# Tuning a nanobody against O-acetyl-ADP-ribose deacetylase

Target, O-acetyl-ADP-ribose deacetylase: MTRRLPHDARKRGASDRLQVVLDDLTMMNVDAIVNAANETMLGGGGVDGAIHRWAGRELLEACRAVPEVRPGIRCPTGEARITPGFRLSARYVIHTVGPIWHGGQRREPELLASCYRKSLALAREYGLRSIAFPAISCGAYGFPLERAAKIAVREARAFLARDTTLERVLLVAFDDTVHSALRQAATISSSAKKGSD

Starting nanobody: QVQLQESGGGLVQAGGSLRLSCAASGRTSDIMIMGWFRQAPGKEREFVAAIFLIDGATNYADSVKGRFTISRDNAKNTVYLQMNSLKPEDTAVYYCAAFVVVRGGPSASYWGQGTQVTVSS

Here is the predicted structure of the unmutated complex.
């Protein structure tokens, strides 16, 4: 039901454009899905591997076209890059590299926030109307899930408060544990925002 | 839906220059990235240079930085690769590629047939 935004947009503020869903990111019919990439952008495990498998080999070729800012590094941690989505339902893939968790003293929260900000900025630059995020850094990278969920919701809402063109931001959970954490973060932030009105 | 035609390859002595051209036709408004890849005998195809059409940003492989320049002719849907200070290790078949996002549909890649560049020592 991803194509019903125009009717709902007449009634919605920034917080109504943010949704938390339990679903398969690789199957989302959105303008862009966000890939939790590594700094080479040349594939990996987890959601990165699934995105490459579904997109086909052309995604790897497009990733190779992304410039290296240092030897072997196409997308530094906290940054984002964009490619076509090829055989995915999504039109684009936005590749971002979240921090590996080392206890929180190496600017990991700031770097994770930057992933959301930079990905949303690319979505705006390309005129995209919808974008879907995985729980960046919450798998093998070890970012504490509740903290990561709060950052995701905060950054998406802050962006949507300033942007009127993006119609839908989806925070996509692959399982119930991630889904519950994201919903809790969205409920807490939504309650605080409504309370201040 | 996009056709690519390369030209400009040939034989050149080390230190020389060549300019490759790639003319795109068909649904060119959907092209997101145009670029050049090359493949030497016995090696995998490698990235050379690309240009992002939304903002004109250019990218180069480390092995060609400072020697090669990618540019675009806004009027003709053509990209060029100016190759200066050529070295024998630049010898390869050069392929033009276009990475396309179709509005309301899937994306795709399109490739030219390739043009041979041979750099003699």
């Amino acid at each position: 039901m991803t194509r019903r935004l125009p009717h709902d947009a007449r009634k919605r503020g920034a917080s109504d454009r943010l949704q938390v869903v339990l679903d398969d990111l690789t199957m989302m019919n959105v303008d862009a899905i966000v890939n939790a990439a590594n700094e080479t952008m040349l594939g990996g495990g987890g959601v990165d591997g699934a995105i490459h498998r579904w997109a086909g080999r052309e995604l790897l070729e497009a990733c190779r076209a992304v410039p290296e800012v240092r030897p072997g590094i196409r997308c530094p941690t906290g940054e984002a890059r964009i490619t076509p989505g090829f055989r995915l339902s999504a039109r684009y893939v936005i590749h971002t590299v979240g921090p590996i968790w080392h206890g929180g003293q190496r600017r990991e929260p700031e770097l994770l926030a930057s992933c959301y900000r930079k990905s949303l900025a690319l979505a705006r630059e390309y005129g995209l109307r919808s974008i879907a995020f995985p729980a960046i850094s919450c798998g093998a990278y070890g970012f504490p899930l509740e903290r990561a969920a709060k950052i995701a919701v905060r950054e998406a809402r802050a962006f949507l408060a300033r942007d009127t063109t993006l119609e839908r931001v989806l925070l996509v959970a692959f399982d119930d544990t991630v889904h519950s954490a994201l919903r809790q973060a969205a409920t807490i932030s939504s309650s605080a925002k409504k309370g201040s009105d | 839906q996009v056709q690519l035609q390369e030209s400009g390859g040939g034989l050149v002595q080390a230190g020389g220059s060549l300019r490759l051209s790639c003319a795109a036709s068909g649904r060119t408004s959907d092209i997101m990235i145009m670029g050049w890849f090359r493949q030497a005998p016995g090696k995998e195809r490698e990235f050379v240079a690309a240009i992002f059409l939304i903002d004109g940003a250019t990218n180069y492989a480390d092995s060609v930085k400072g020697r090669f320049t990618i540019s675009r002719d806004n009027a003709k849907n053509t990209v060029y690769l100016q190759m200066n200070s050529l070295k024998p290790e630049d010898t390869a078949v050069y392929y033009c590629a276009a990475f396309v996002v179709v509005r309301g549909g899937p994306s795709a890649s399109y490739w030219g047939q390739g043009t041979q560049v041979t750099v003699s020592s």

The target site includes a helical stretch from Arg57 to Ala65, the loop after it, a patch around Ile82, Pro84, Phe86 and Tyr92, and nearby Tyr126. The nanobody meets it with framework residues and all three binding loops, CDR1 to CDR3. Numbering runs sequentially along each chain and follows no antibody scheme.

All structures and effects here are computed, with no experimental confirmation. Each step mutates the reference, the best design so far.

## CDR3 and the target surface around Phe86

Step 1 changes phenylalanine 99 to tyrosine and valine 101 to leucine, which sharply lowers predicted affinity. In the reference, Phe99 rests on target Glu61, Ala62 and Phe86, and Val101 on Pro84, Arg91 and Tyr92. Both replacements add bulk, but the variant cannot be placed reliably, leaving their roles unresolved.

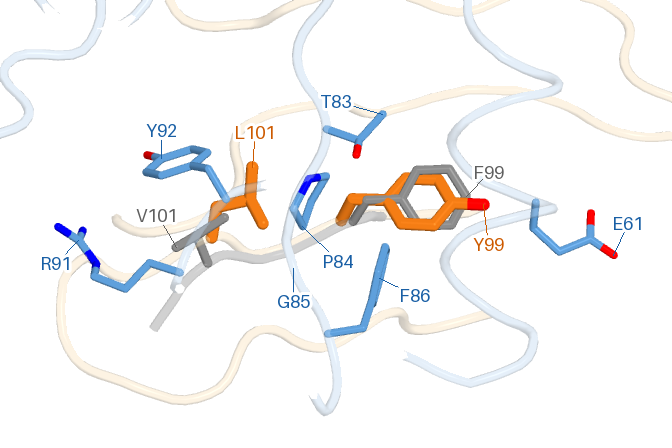
Tyr99 and Leu101 are overlaid on the earlier pose near target Glu61, Phe86 and Tyr92, with old side chains gray, new ones orange and target residues blue. In every panel, a dashed line is a polar contact in that particular model; some don't hold up in repeat predictions, and the text doesn't count them.

In step 2, the serine 109 to alanine variant is predicted to bind more tightly than the reference. Both residues lie against target Glu58, so the contacts do not explain the gain, though dropping an unpaired hydroxyl may help. Ala109 joins the reference.

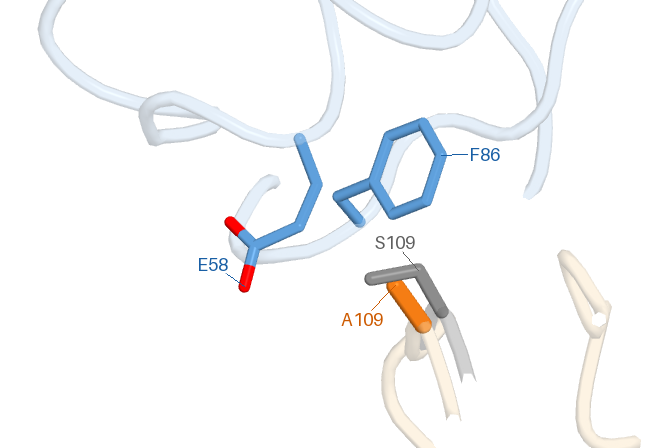
Serine 109 to alanine is shown with target Glu58 and Phe86.

Step 3, serine 107 to leucine, gives much worse predicted binding. Ser107 hydrogen-bonds to the target backbone at Phe86 and Arg91 and leans on Phe86. Leucine is larger and has no hydroxyl to offer, and no dependable pose emerges.

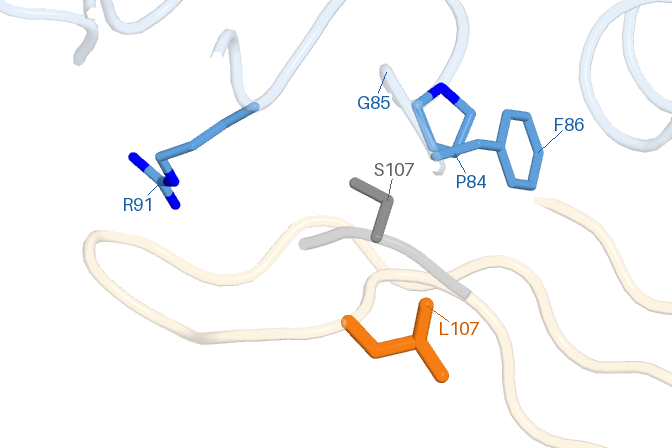
Serine 107 to leucine is shown with target Gly85, Phe86 and Arg91.

Step 4 pairs phenylalanine 52 to asparagine with alanine 109 to arginine, and the modelled interface is far poorer. Position 52 trades glancing contact with target Ala65 and Ile82 for a brush with Tyr126. Arg109 stays against Glu58 and forms a salt bridge with Glu61, but the binder's Arg45 and Trp111 lose their hold on that glutamate. The new bridge may simply displace existing contacts, though neither mutation is isolated.

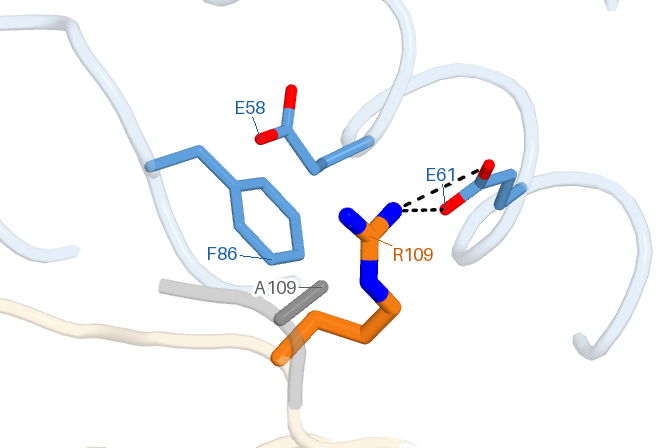
Alanine 109 to arginine is shown with target Glu58, Glu61 and Phe86.

## CDR2 and its CDR3 partners

Step 5, phenylalanine 52 to tryptophan, raises predicted affinity above the reference. Where phenylalanine only grazes target Ala65 and Ile82, tryptophan packs against Val66, Pro67 and Ile82 and hydrogen-bonds to the Ala65 backbone. The larger ring probably fills spare room while its NH supplies a donor. Trp52 is kept.

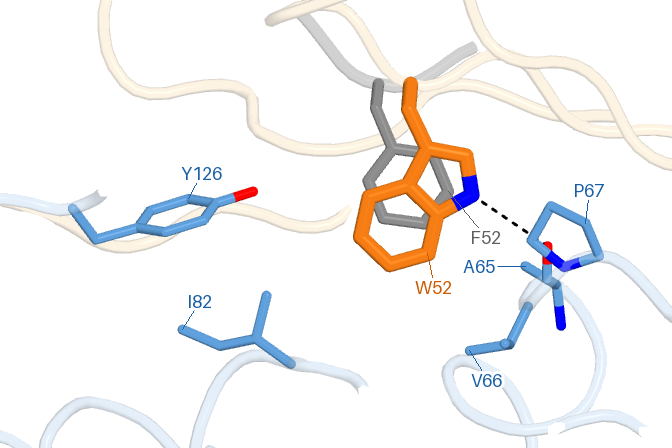
Phenylalanine 52 to tryptophan is shown with target Ala65, Val66, Pro67 and Ile82.

In step 6, the variant combining threonine 58 to isoleucine and valine 102 to proline is expected to bind more tightly. Binder position 58 skims target Pro67 before and after. Val102 hardly reaches target Arg91, whereas Pro102 hydrogen-bonds to it through its backbone. Proline may settle the loop into a useful shape, but the credit cannot be divided. Both mutations carry forward.

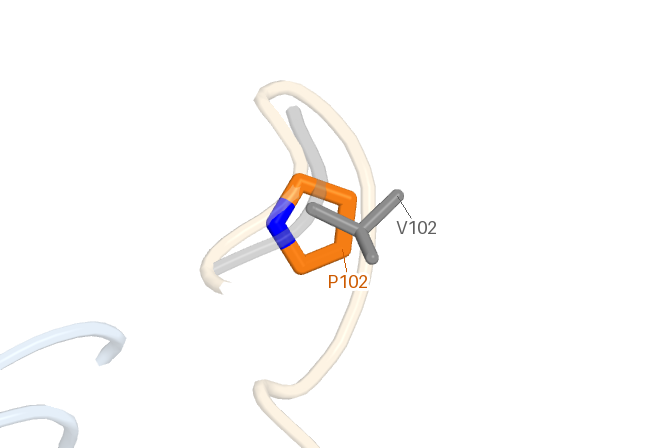
Valine 102 to proline is shown, with no target residue near enough to draw.

For step 7, isoleucine 54 to aspartate with phenylalanine 99 to isoleucine, the prediction is much worse binding. The pair puts a charge where Ile54 meets target Tyr126 and removes the ring that lies against Glu61, Ala62 and Phe86. Either could be costly, and the variant's placement is too uncertain to say more.

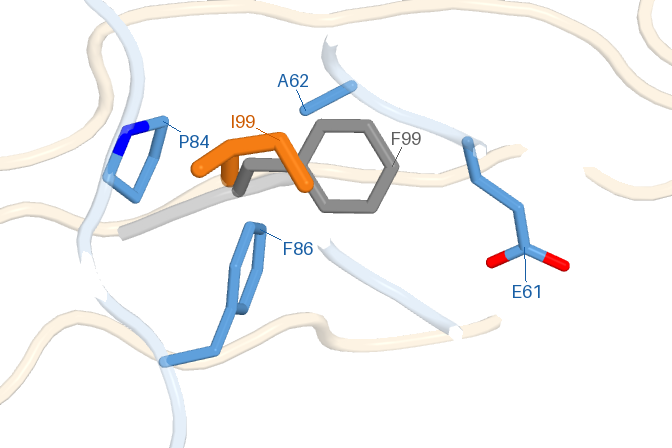
Phenylalanine 99 to isoleucine is overlaid on the earlier pose near target Glu61, Ala62 and Phe86.

Step 8 makes alanine 50 to leucine and isoleucine 54 to glycine, and the computed interface falls far below the reference. Leu50 touches target Ala65 just as alanine does, while Gly54 gives up Tyr126. Lost nonpolar contact is a plausible cause, though the extra bulk at 50 could contribute.

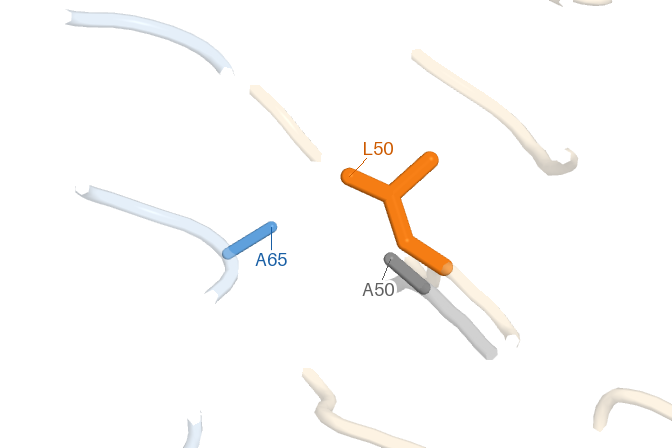
Alanine 50 to leucine is shown with target Ala65.

Step 9, asparagine 59 to tyrosine, lowers predicted affinity. Asn59 hydrogen-bonds to the target backbone at Arg64, Val66 and Glu68 and packs against Ala65, Val66 and Pro67. Tyrosine retains only the Pro67 contact, and binder Ala50 also leaves Ala65. A compact amide seems better suited to the exposed backbone at this helix end.

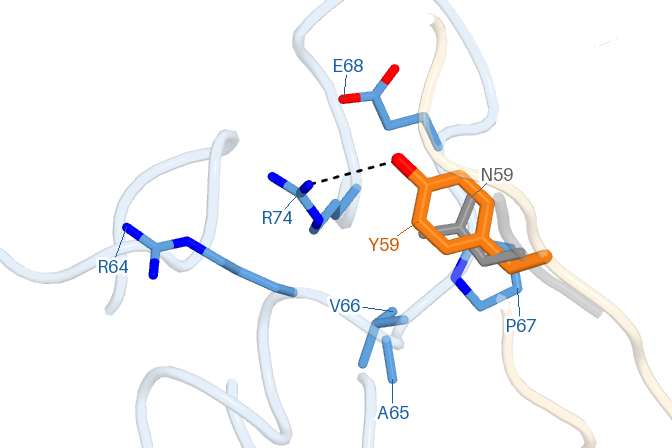
Asparagine 59 to tyrosine is shown with target Arg64 through Glu68.

## The CDR3 tip and the CDR2 flank

In step 10, the variant with isoleucine 58 to leucine and proline 102 to glycine is predicted to bind about as tightly as the reference. Leu58 still skims target Pro67, and Gly102 keeps the backbone bond to Arg91, so that bond does not require proline. Binder Ser107 shifts its hydrogen bonding from target Gly85 and Phe86 to Arg91 and now leans on Phe86. The reference stays unchanged.

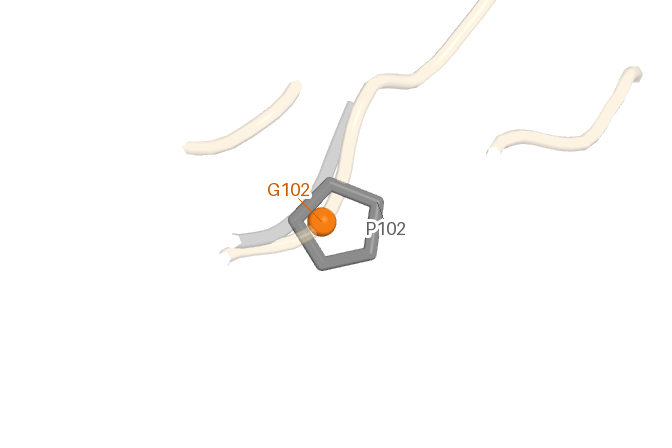
Proline 102 to glycine is shown, with no target residue within drawing range.

Step 11, glycine 105 to arginine, gives worse predicted binding. Neither residue touches the target consistently, yet binder Pro102 loses its bond to Arg91, Ser107 exchanges Gly85 for Arg91, and Ala50 leaves Ala65. Glycine may permit a loop shape that arginine disturbs.

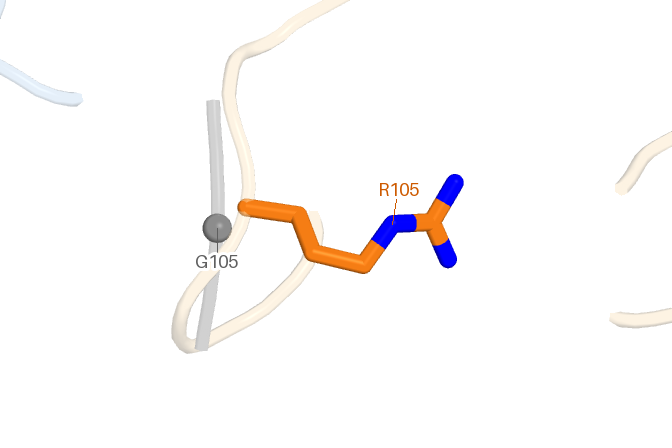
Glycine 105 to arginine is shown, with no target residue close enough to include.

With step 12, asparagine 59 to isoleucine, the modelled interface is poorer than the reference. Isoleucine packs against target Ala65 and Pro67 but cannot replace the amide's hydrogen bonds, and binder Ala50 again loses Ala65. Together with the tyrosine result, this suggests that packing alone is not enough here.

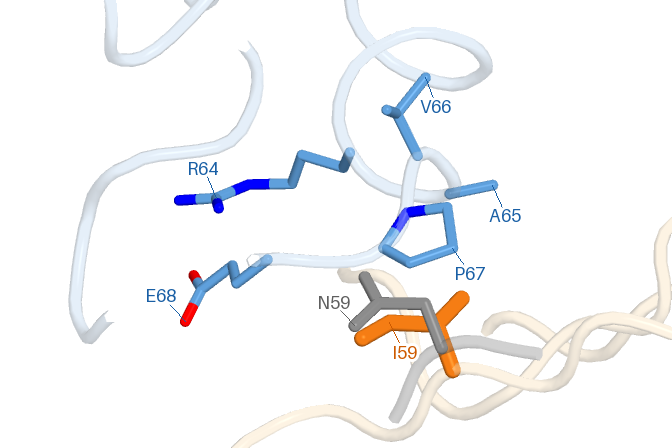
Asparagine 59 to isoleucine is shown with target Arg64 through Glu68.

Step 13, serine 107 to glutamate, greatly lowers predicted affinity. Serine's bonds to the target backbone at Gly85 and Phe86 vanish, and glutamate finds no lasting partner. Binder Ala108 gains contact with Phe86, but Pro102 releases Arg91. Like leucine, glutamate is bigger and lacks a side-chain donor, which points to a need for serine's small hydroxyl.

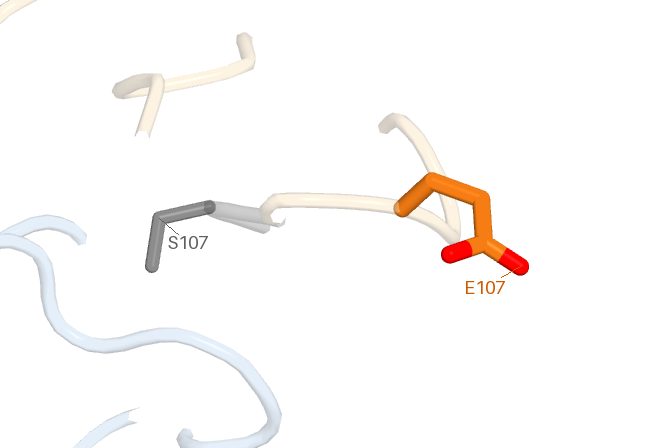
Serine 107 to glutamate is shown with the old binder overlaid on the new pose and no target residue close enough to draw.

## The patch around Pro84

In step 14, the phenylalanine 99 to leucine variant is expected to bind far less tightly. Leucine keeps target Ala62 and Phe86 but loses Glu61, while binder Ala50 and Trp52 stop packing on Ala65. A flat, nonpolar ring appears to span this space best, consistent with the earlier variants carrying tyrosine or isoleucine here.

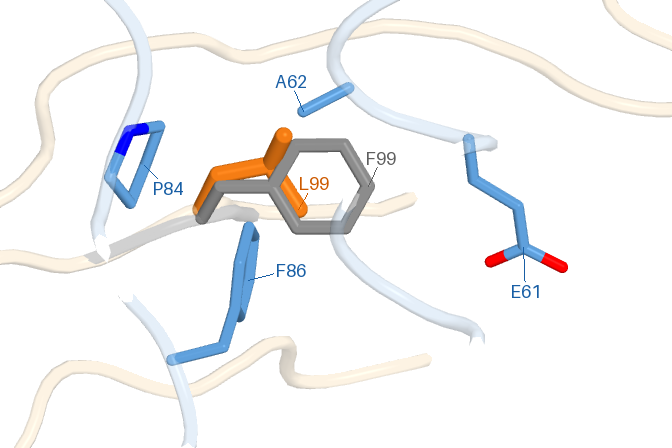
Phenylalanine 99 to leucine is shown with target Glu61, Ala62 and Phe86.

For step 15, valine 101 to leucine by itself, the prediction is much worse binding. Leucine holds target Arg91 and Tyr92 but loses Pro84. Binder Met32 also parts from Ile82, and Trp52 and Ser107 lose their bonds to Ala65 and Gly85, respectively. The longer side chain probably unseats the binder, which could be enough to explain step 1.

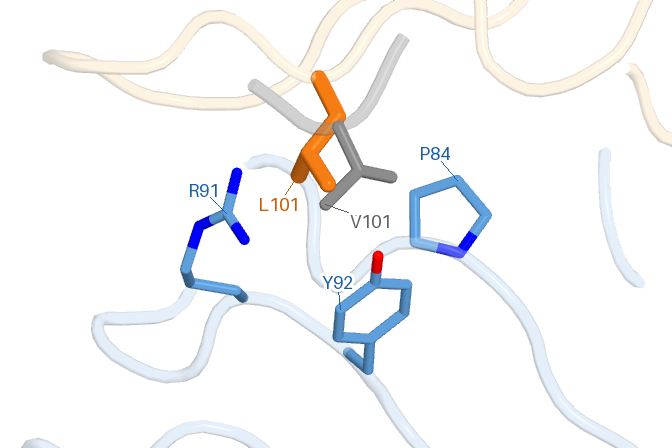
Valine 101 to leucine is shown with target Pro84, Arg91 and Tyr92.

Step 16 combines methionine 32 to tyrosine in CDR1 with arginine 103 to glutamate, and the computed interface is far poorer. Met32 nestles among target Ile82, Thr83, Pro84, Tyr92 and Tyr126. Tyrosine adds hydrogen bonds to Tyr126 and the Ile82 backbone but no longer packs against Ile82 or Tyr92. Position 103 only brushes target Arg91 with either charge. Lost packing may outweigh the new bonds, but neither mutation is tested alone.

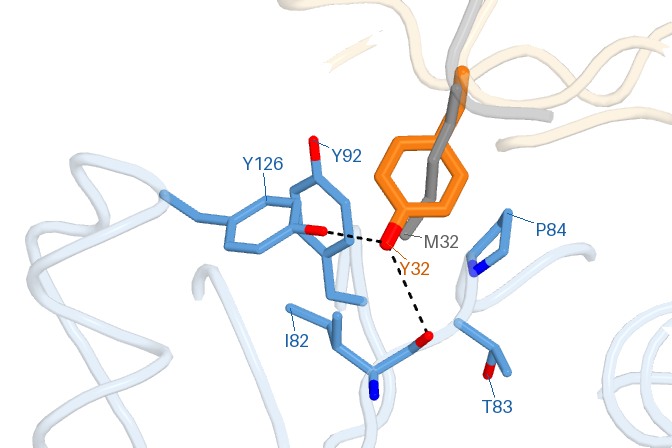
Methionine 32 to tyrosine is shown with target Ile82, Pro84, Tyr92 and Tyr126.

## The whole interface

The best design is the reference from step 6, carrying Trp52, Ile58, Pro102 and Ala109. Its interface is confidently modelled, and it is predicted to bind far better than the starting nanobody.

Final sequence: QVQLQESGGGLVQAGGSLRLSCAASGRTSDIMIMGWFRQAPGKEREFVAAIWLIDGAINYADSVKGRFTISRDNAKNTVYLQMNSLKPEDTAVYYCAAFVVPRGGPSAAYWGQGTQVTVSS

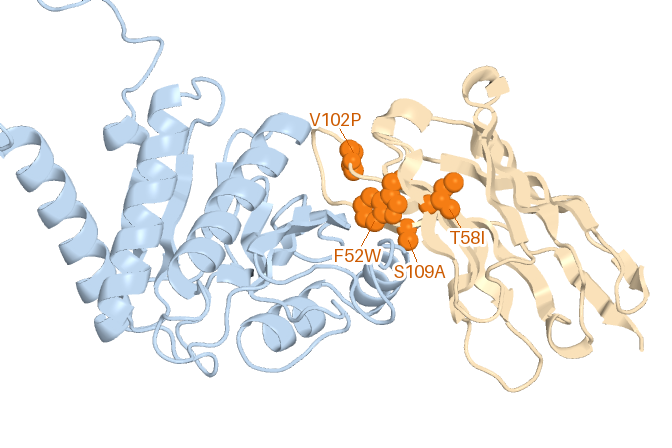
The final complex has the target in pale blue, the binder in pale orange and side chains that differ from the start as orange spheres.

The predictions favor closely fitted nonpolar side chains: the ring of Phe99 against target Glu61, Ala62 and Phe86, and compact Val101 against Pro84. Met32 and Ile54 cover target Tyr126 and are worth keeping, though they were changed only in pairs. Position 52 rewards a large ring with a donor, and position 109 favors alanine.

Exposed target backbone is best met by small polar side chains, Asn59 at the helix end and Ser107 beside Phe86. In the framework, Phe37, Arg45 and Trp111 surround target Glu61, and Lys65 pairs with Glu68. Binder positions 58 and 102 appear more tolerant.

The predictions argue against enlarging residues 101, 105 or 107, replacing the ring at 99 or the amide at 59, and adding salt bridges or hydrogen bonds at the expense of existing contacts.